Designing a Minibinder for a PadR Regulator Domain

The chemical problem at this site was to complement a surface that mixed positively charged lysines and arginines with aromatic rings, prolines and glycines, spread over helices, strands and loops. It belonged to a PadR N-terminal domain-containing transcription regulator from Actinomycetes.

Target sequence: MADSQLRKGVLELIVLASLSRAPAYGGALLQRLENAGMAVSAGTLYPLLNRLKKAGHLAIHWEESPAGPPRKIYTITAAGRSYGERLAGEWRNLAAVVTSHLTALTTDRGDNNAGA

Starting minibinder, 82 residues: GLILRFTDKKRKPTNAKTPATFDFIDKKGNEYEVEGIFDGNTATVDISFLDPDEEYLFFYDTPDDDDDEVYYITPSDDPDIV

The structures and binding changes described here were computational predictions, not experimental observations.

At the start, the binder's Asp23, Glu31 and Glu33 formed salt bridges with target Lys72, while its Asp61, Asp66 and Asp68 paired with target Lys54 or Arg51. Binder Ile25, Leu57, Phe59 and Val70 lay against the helix running from target Ala42 to Asn50. Each step was made on, and compared with, the template, meaning the best design so far.

1. N30F improved predicted binding. Asn30, on the binder's third strand, had no lasting contact with the target, whereas phenylalanine rested against target Tyr25, Pro69 and Arg71. Its broad ring probably suited the flat faces that tyrosine, proline and arginine offer. This design became the template.

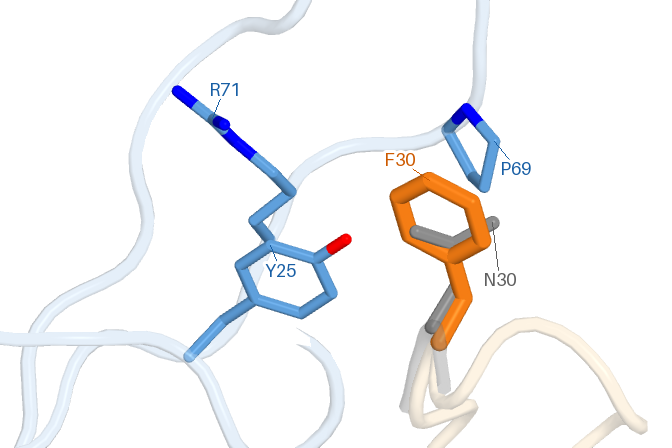
N30F beside target Tyr25, Pro69 and Arg71, with the old side chain gray, the new one orange and target residues blue. In every panel, a dashed line is a polar contact in that particular model; a bond that most other predictions lack is treated as absent in the text.

2. With G29N and Y72L, predicted affinity decreased. Binder Asn29 kept the backbone hydrogen bond that glycine had made to target Tyr46 and added contact with target Gly27. On the binder's sixth strand, Leu72 gave up the tyrosine's faint touch on target Gly43. These small changes did not explain the decline, and neither replacement was kept.

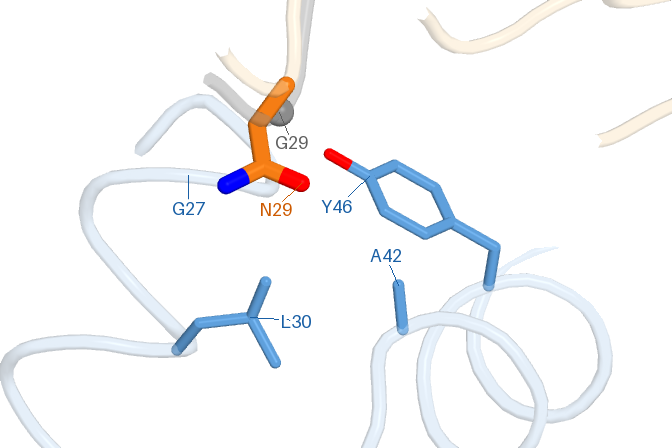
G29N with target Gly27, Leu30, Ala42 and Tyr46.

3. K28D and G29H together increased predicted affinity. In a binder loop, Lys28 had only grazed target Tyr25 and Gly27; Asp28 made a backbone hydrogen bond to target Arg71. Binder His29 lay against Tyr25 and Gly27, hydrogen-bonded to target Tyr46 and made another backbone bond to Arg71, while binder Phe30 now reached target Ser65 and Gly68. Removing a positive charge near arginine and adding a polar ring could both have helped, but their shares could not be separated. Both joined the template.

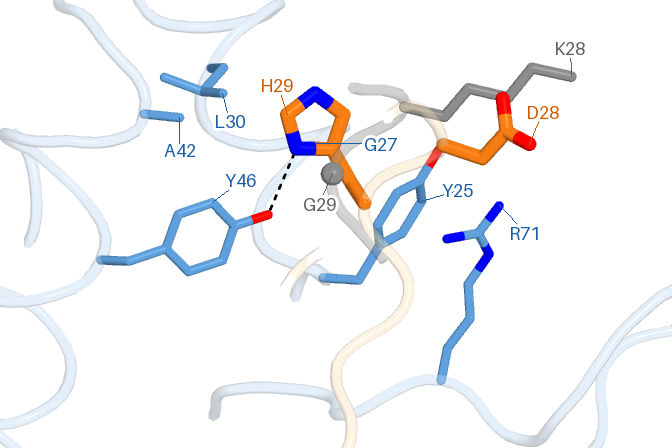
K28D and G29H among target Tyr25, Gly27, Tyr46 and Arg71.

4. D23Q left predicted binding essentially unchanged. On the binder's second strand, the salt bridge to target Lys72 gave way to hydrogen bonds with target Asn50 and Lys72, and binder His29 lost its bond to target Arg71. A neutral polar group apparently served about as well as the acid. The template retained aspartate.

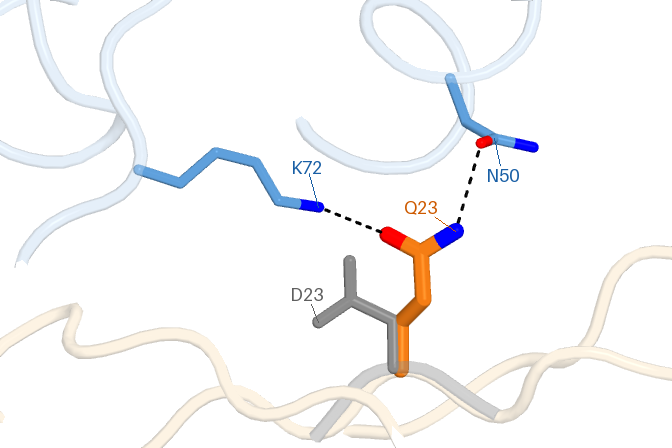
D23Q near target Asn50 and Lys72.

5. Predicted affinity fell sharply with E33Q and L57T. Binder Glu33, on the third strand, had lain against target Trp62 and Lys72 and formed a salt bridge with the lysine; glutamine hardly reached Lys72. On the binder's fifth strand, Thr57 only brushed target Gly43, where leucine had covered both Ala42 and Gly43. Losing either the charge pair or the nonpolar cover could have been costly. The pair was discarded.

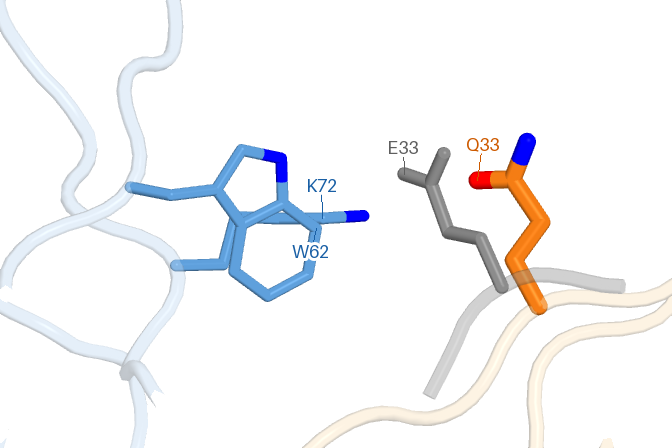
E33Q beside target Trp62 and Lys72.

6. E33R with D61K greatly reduced predicted binding. The binder lost its salt bridges from Glu33 to target Lys72 and from fifth-strand Asp61 to target Lys54. Instead, its Arg33 sat near target Lys53 and Lys72, and its Lys61 near Lys53. Turning attraction into repulsion was the likely cause, although the cost of each reversal was unknown. The template stood.

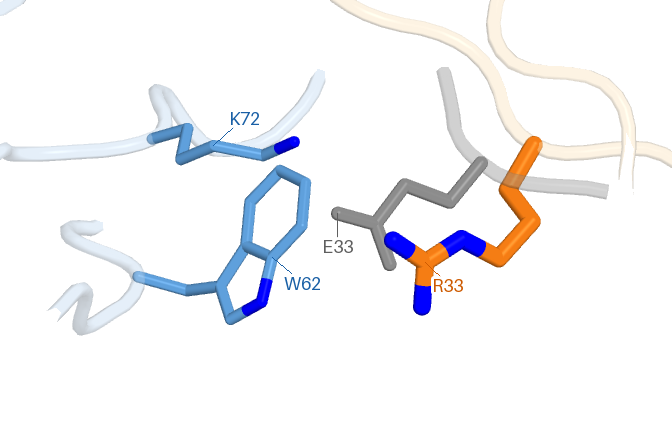
E33R with target Trp62 and Lys72.

7. For I25Y with E33W, predicted affinity was much lower. The new tyrosine on the binder's second strand touched target Tyr46, as isoleucine had. Binder Trp33 still met target Trp62 but offered no charge to Lys72, and binder Glu31 lost its contacts with target Tyr46 and Tyr74. The bulky rings may have disturbed the fit of the neighboring glutamate. Neither was carried forward.

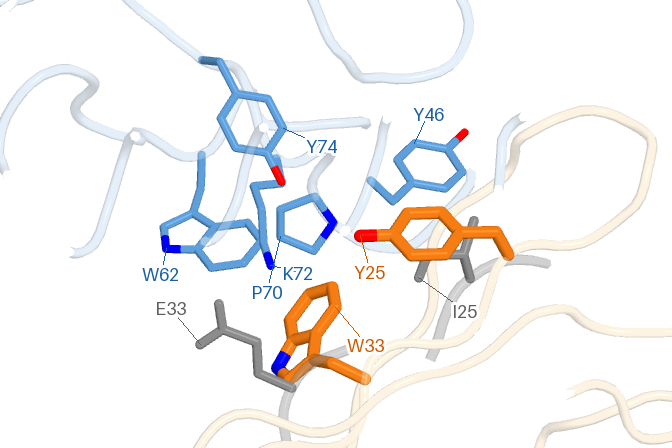
I25Y and E33W among target Tyr46, Trp62, Lys72 and Tyr74.

8. V70T lowered predicted affinity. From a binder loop, valine had contacted target Gly43 and Pro47; threonine reached only the proline. The two side chains are similar in shape, so exchanging a methyl for a hydroxyl probably placed a polar group where nonpolar contact was preferred. Valine stayed.

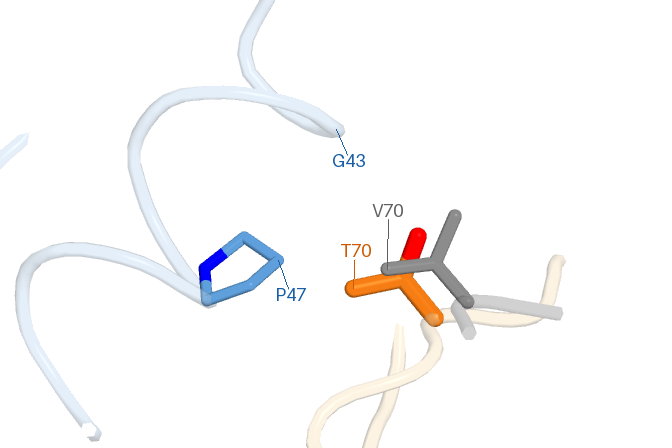
V70T against target Gly43 and Pro47.

9. After I25V and F59M, predicted binding was about the same. Binder Val25 preserved the contact with target Tyr46. On the binder's fifth strand, Met59 met target Tyr46 and Pro47, where phenylalanine had met Tyr46 and Asn50, while binder Leu57 slipped off target Gly43. This patch seemed to accept other hydrophobic side chains, at least in this combination. The template was not updated.

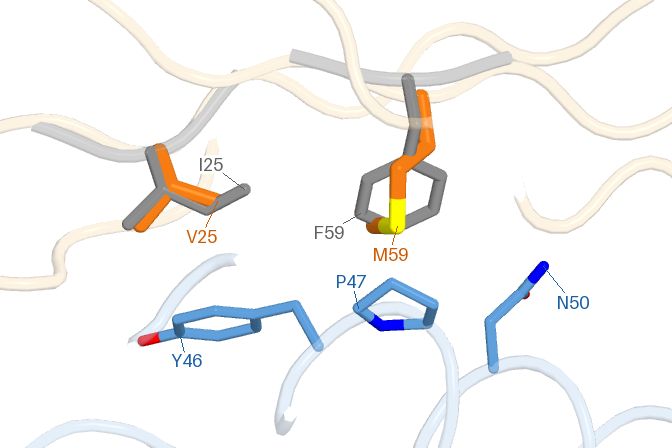
I25V and F59M near target Tyr46, Pro47 and Asn50.

10. G36A made no appreciable difference to predicted affinity. Neither glycine nor alanine at this third-strand position of the binder held a contact with the target. Elsewhere, binder Asp61 gained a hydrogen bond to target Asn50 and binder Glu33 left target Trp62, among other shifts with no evident net effect. The replacement was set aside.

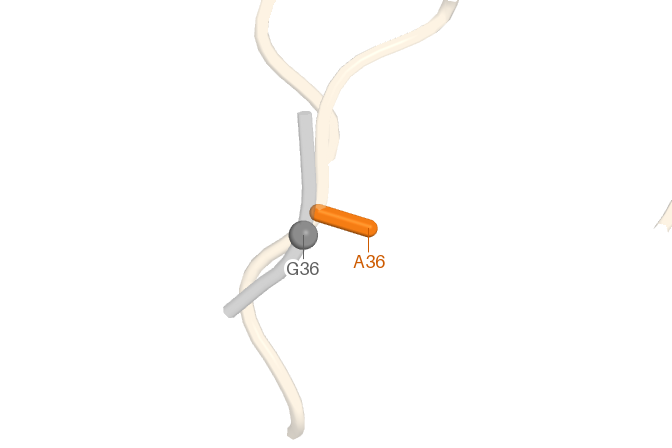
G36A, with no target residue close enough to be drawn.

11. I25Y alone caused a large decrease in predicted affinity. The binder's tyrosine again touched target Tyr46, but binder Asp28 and His29 lost their backbone bonds to target Arg71, and binder Phe30 left target Ser65. The ring was probably too large for a place that had accommodated isoleucine and valine. Because it was so damaging by itself, the loss in step 7 could not be pinned on E33W. Isoleucine remained.

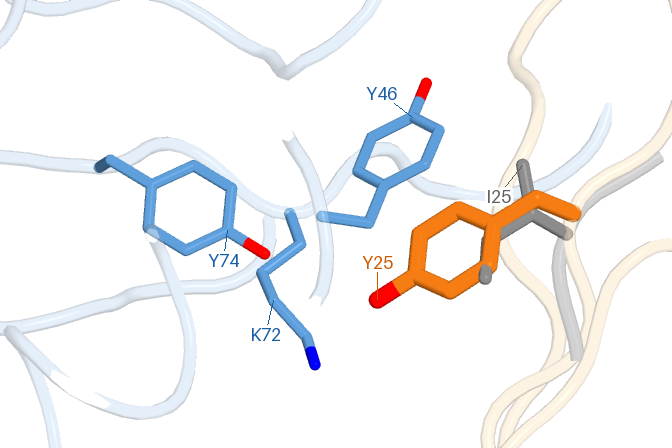
I25Y beside target Tyr46, Lys72 and Tyr74.

12. Predicted binding was reduced by F30H with F59Q. Binder His30 kept target Pro69 and Arg71 but not Ser65 or Gly68. Binder Gln59 touched target Pro47 in place of Tyr46 and Asn50. Since methionine had been tolerated at position 59, a polar amide there may have been unwelcome, though either replacement could have been responsible. Both were dropped.

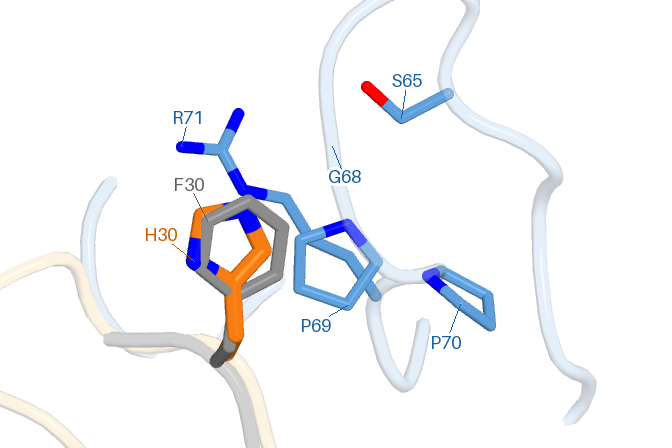
F30H with target Ser65, Gly68, Pro69 and Arg71.

13. F30N and T74I left predicted affinity roughly unchanged. Binder Asn30 retained only target Pro69 from the phenylalanine's contacts, and binder loop position 74 had no stable contact before or after. New contacts from binder His29 to target Tyr46 and binder Asp61 to target Asn50 may have compensated. Given step 1, the result suggested that the value of Phe30 depended on its surroundings. The template kept Phe30 and Thr74.

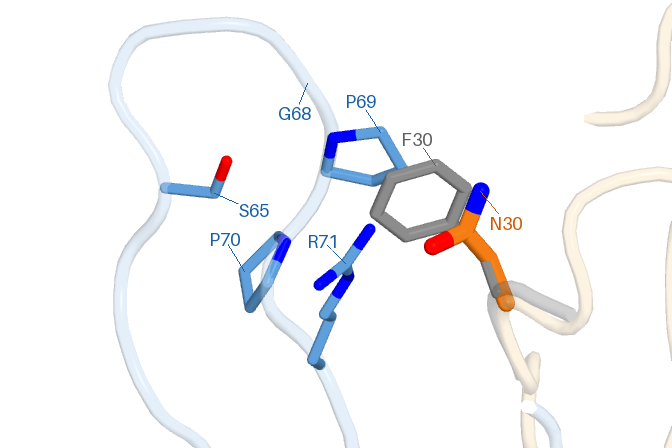
F30N near target Ser65, Gly68, Pro69 and Arg71.

14. With E31G, predicted affinity dropped steeply. Glu31, on the binder's third strand, had lain against target Tyr46, Lys72 and Tyr74, forming a salt bridge with the lysine and a hydrogen bond with Tyr74. Glycine merely grazed target Trp62 and Pro70, and the binder's backbone bonds to target Arg71 also disappeared. The glutamate probably anchored this region, and glycine may have loosened the strand as well. The replacement was rejected.

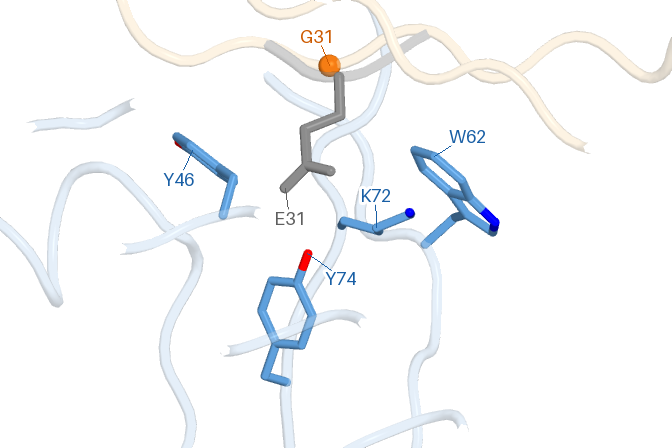
E31G among target Tyr46, Trp62, Lys72 and Tyr74.

15. F30M decreased predicted affinity. The binder's methionine reached target Pro69 and Arg71 but not Ser65 or Gly68, and binder Asp28 and His29 both lost their bonds to Arg71. Hydrophobicity alone seemed insufficient, yet lost coverage could not be the whole explanation, because asparagine had covered less in step 13 without a clear penalty. Phenylalanine was retained.

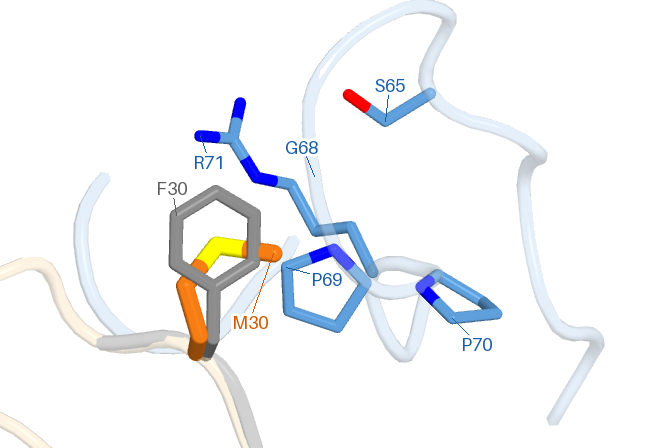
F30M beside target Ser65, Gly68, Pro69 and Arg71.

16. Predicted binding was greatly reduced by F30L with E33G. Binder Leu30 touched only target Arg71, and binder Gly33 lost the salt bridge to target Lys72 while scarcely reaching Trp62. Binder His29 also lost its contact with target Tyr25 and its hydrogen bond to Tyr46. Weakening two positions on one strand may have unsettled the stretch around them, but neither could be blamed alone. The template stayed as it was.

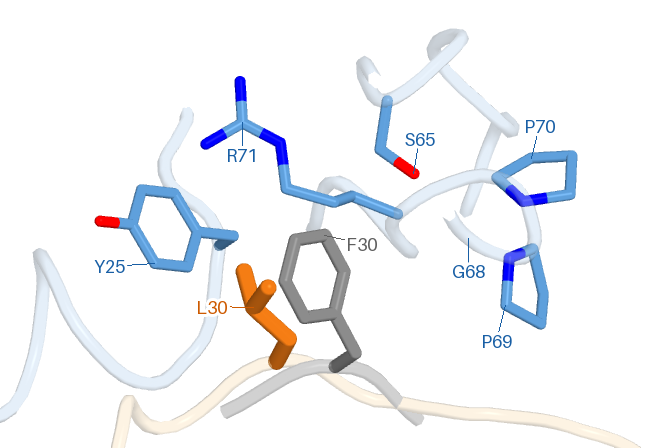
F30L with target Tyr25, Ser65, Pro69 and Arg71.

17. T44D gave essentially unchanged predicted binding. Neither threonine nor aspartate at this position on the binder's fourth strand engaged the target, so the added negative charge presumably had no partner within reach. It was not adopted.

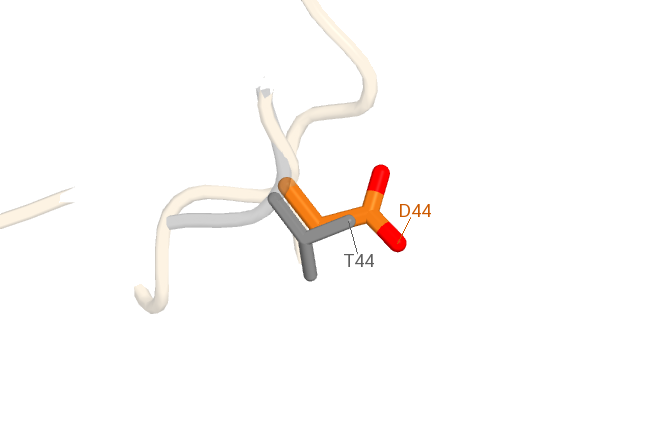
T44D, with no target residue near enough to be shown.

The best design overall was the template from step 3, carrying K28D, G29H and N30F. Its predicted binding was greatly improved over the start, and its interface was modelled with confidence.

Final sequence: GLILRFTDKKRKPTNAKTPATFDFIDKDHFEYEVEGIFDGNTATVDISFLDPDEEYLFFYDTPDDDDDEVYYITPSDDPDIV

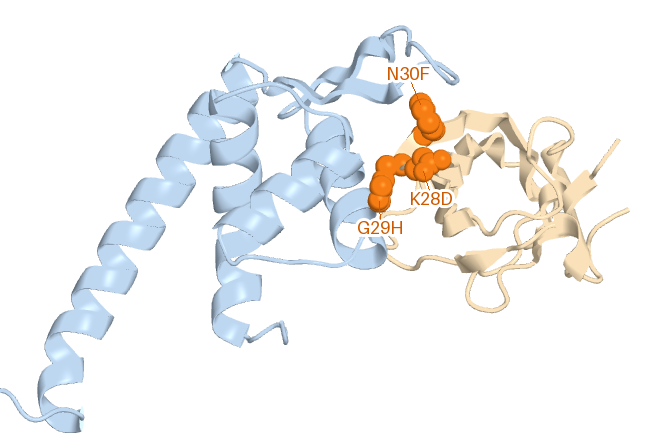
The final complex, with the target pale blue, the binder pale orange and side chains that differ from the start as orange spheres.

The predictions favored a binder with acids placed directly against the target's basic residues. Binder Glu31, meeting target Lys72 and Tyr74, had the clearest support. Every design lacking binder Glu33 had much lower predicted affinity, although each carried a second replacement. Binder Asp61, Asp66 and Asp68 complemented target Lys54 and Arg51 but were not tested singly, while binder position 23 accepted a neutral amide.

Near target Tyr25 and Arg71, the predictions favored binder Asp28 and His29 as a pair, with phenylalanine at position 30, though asparagine there was tolerated alongside T74I. Against the helix bearing target Tyr46, they favored nonpolar binder side chains: compact isoleucine or valine at 25, valine at 70 and, less certainly, leucine at 57 and phenylalanine or methionine at 59. The binder changes to avoid were tyrosine at 25, methionine at 30, threonine at 70, loss of the strand glutamates and positive charges facing the target's lysines.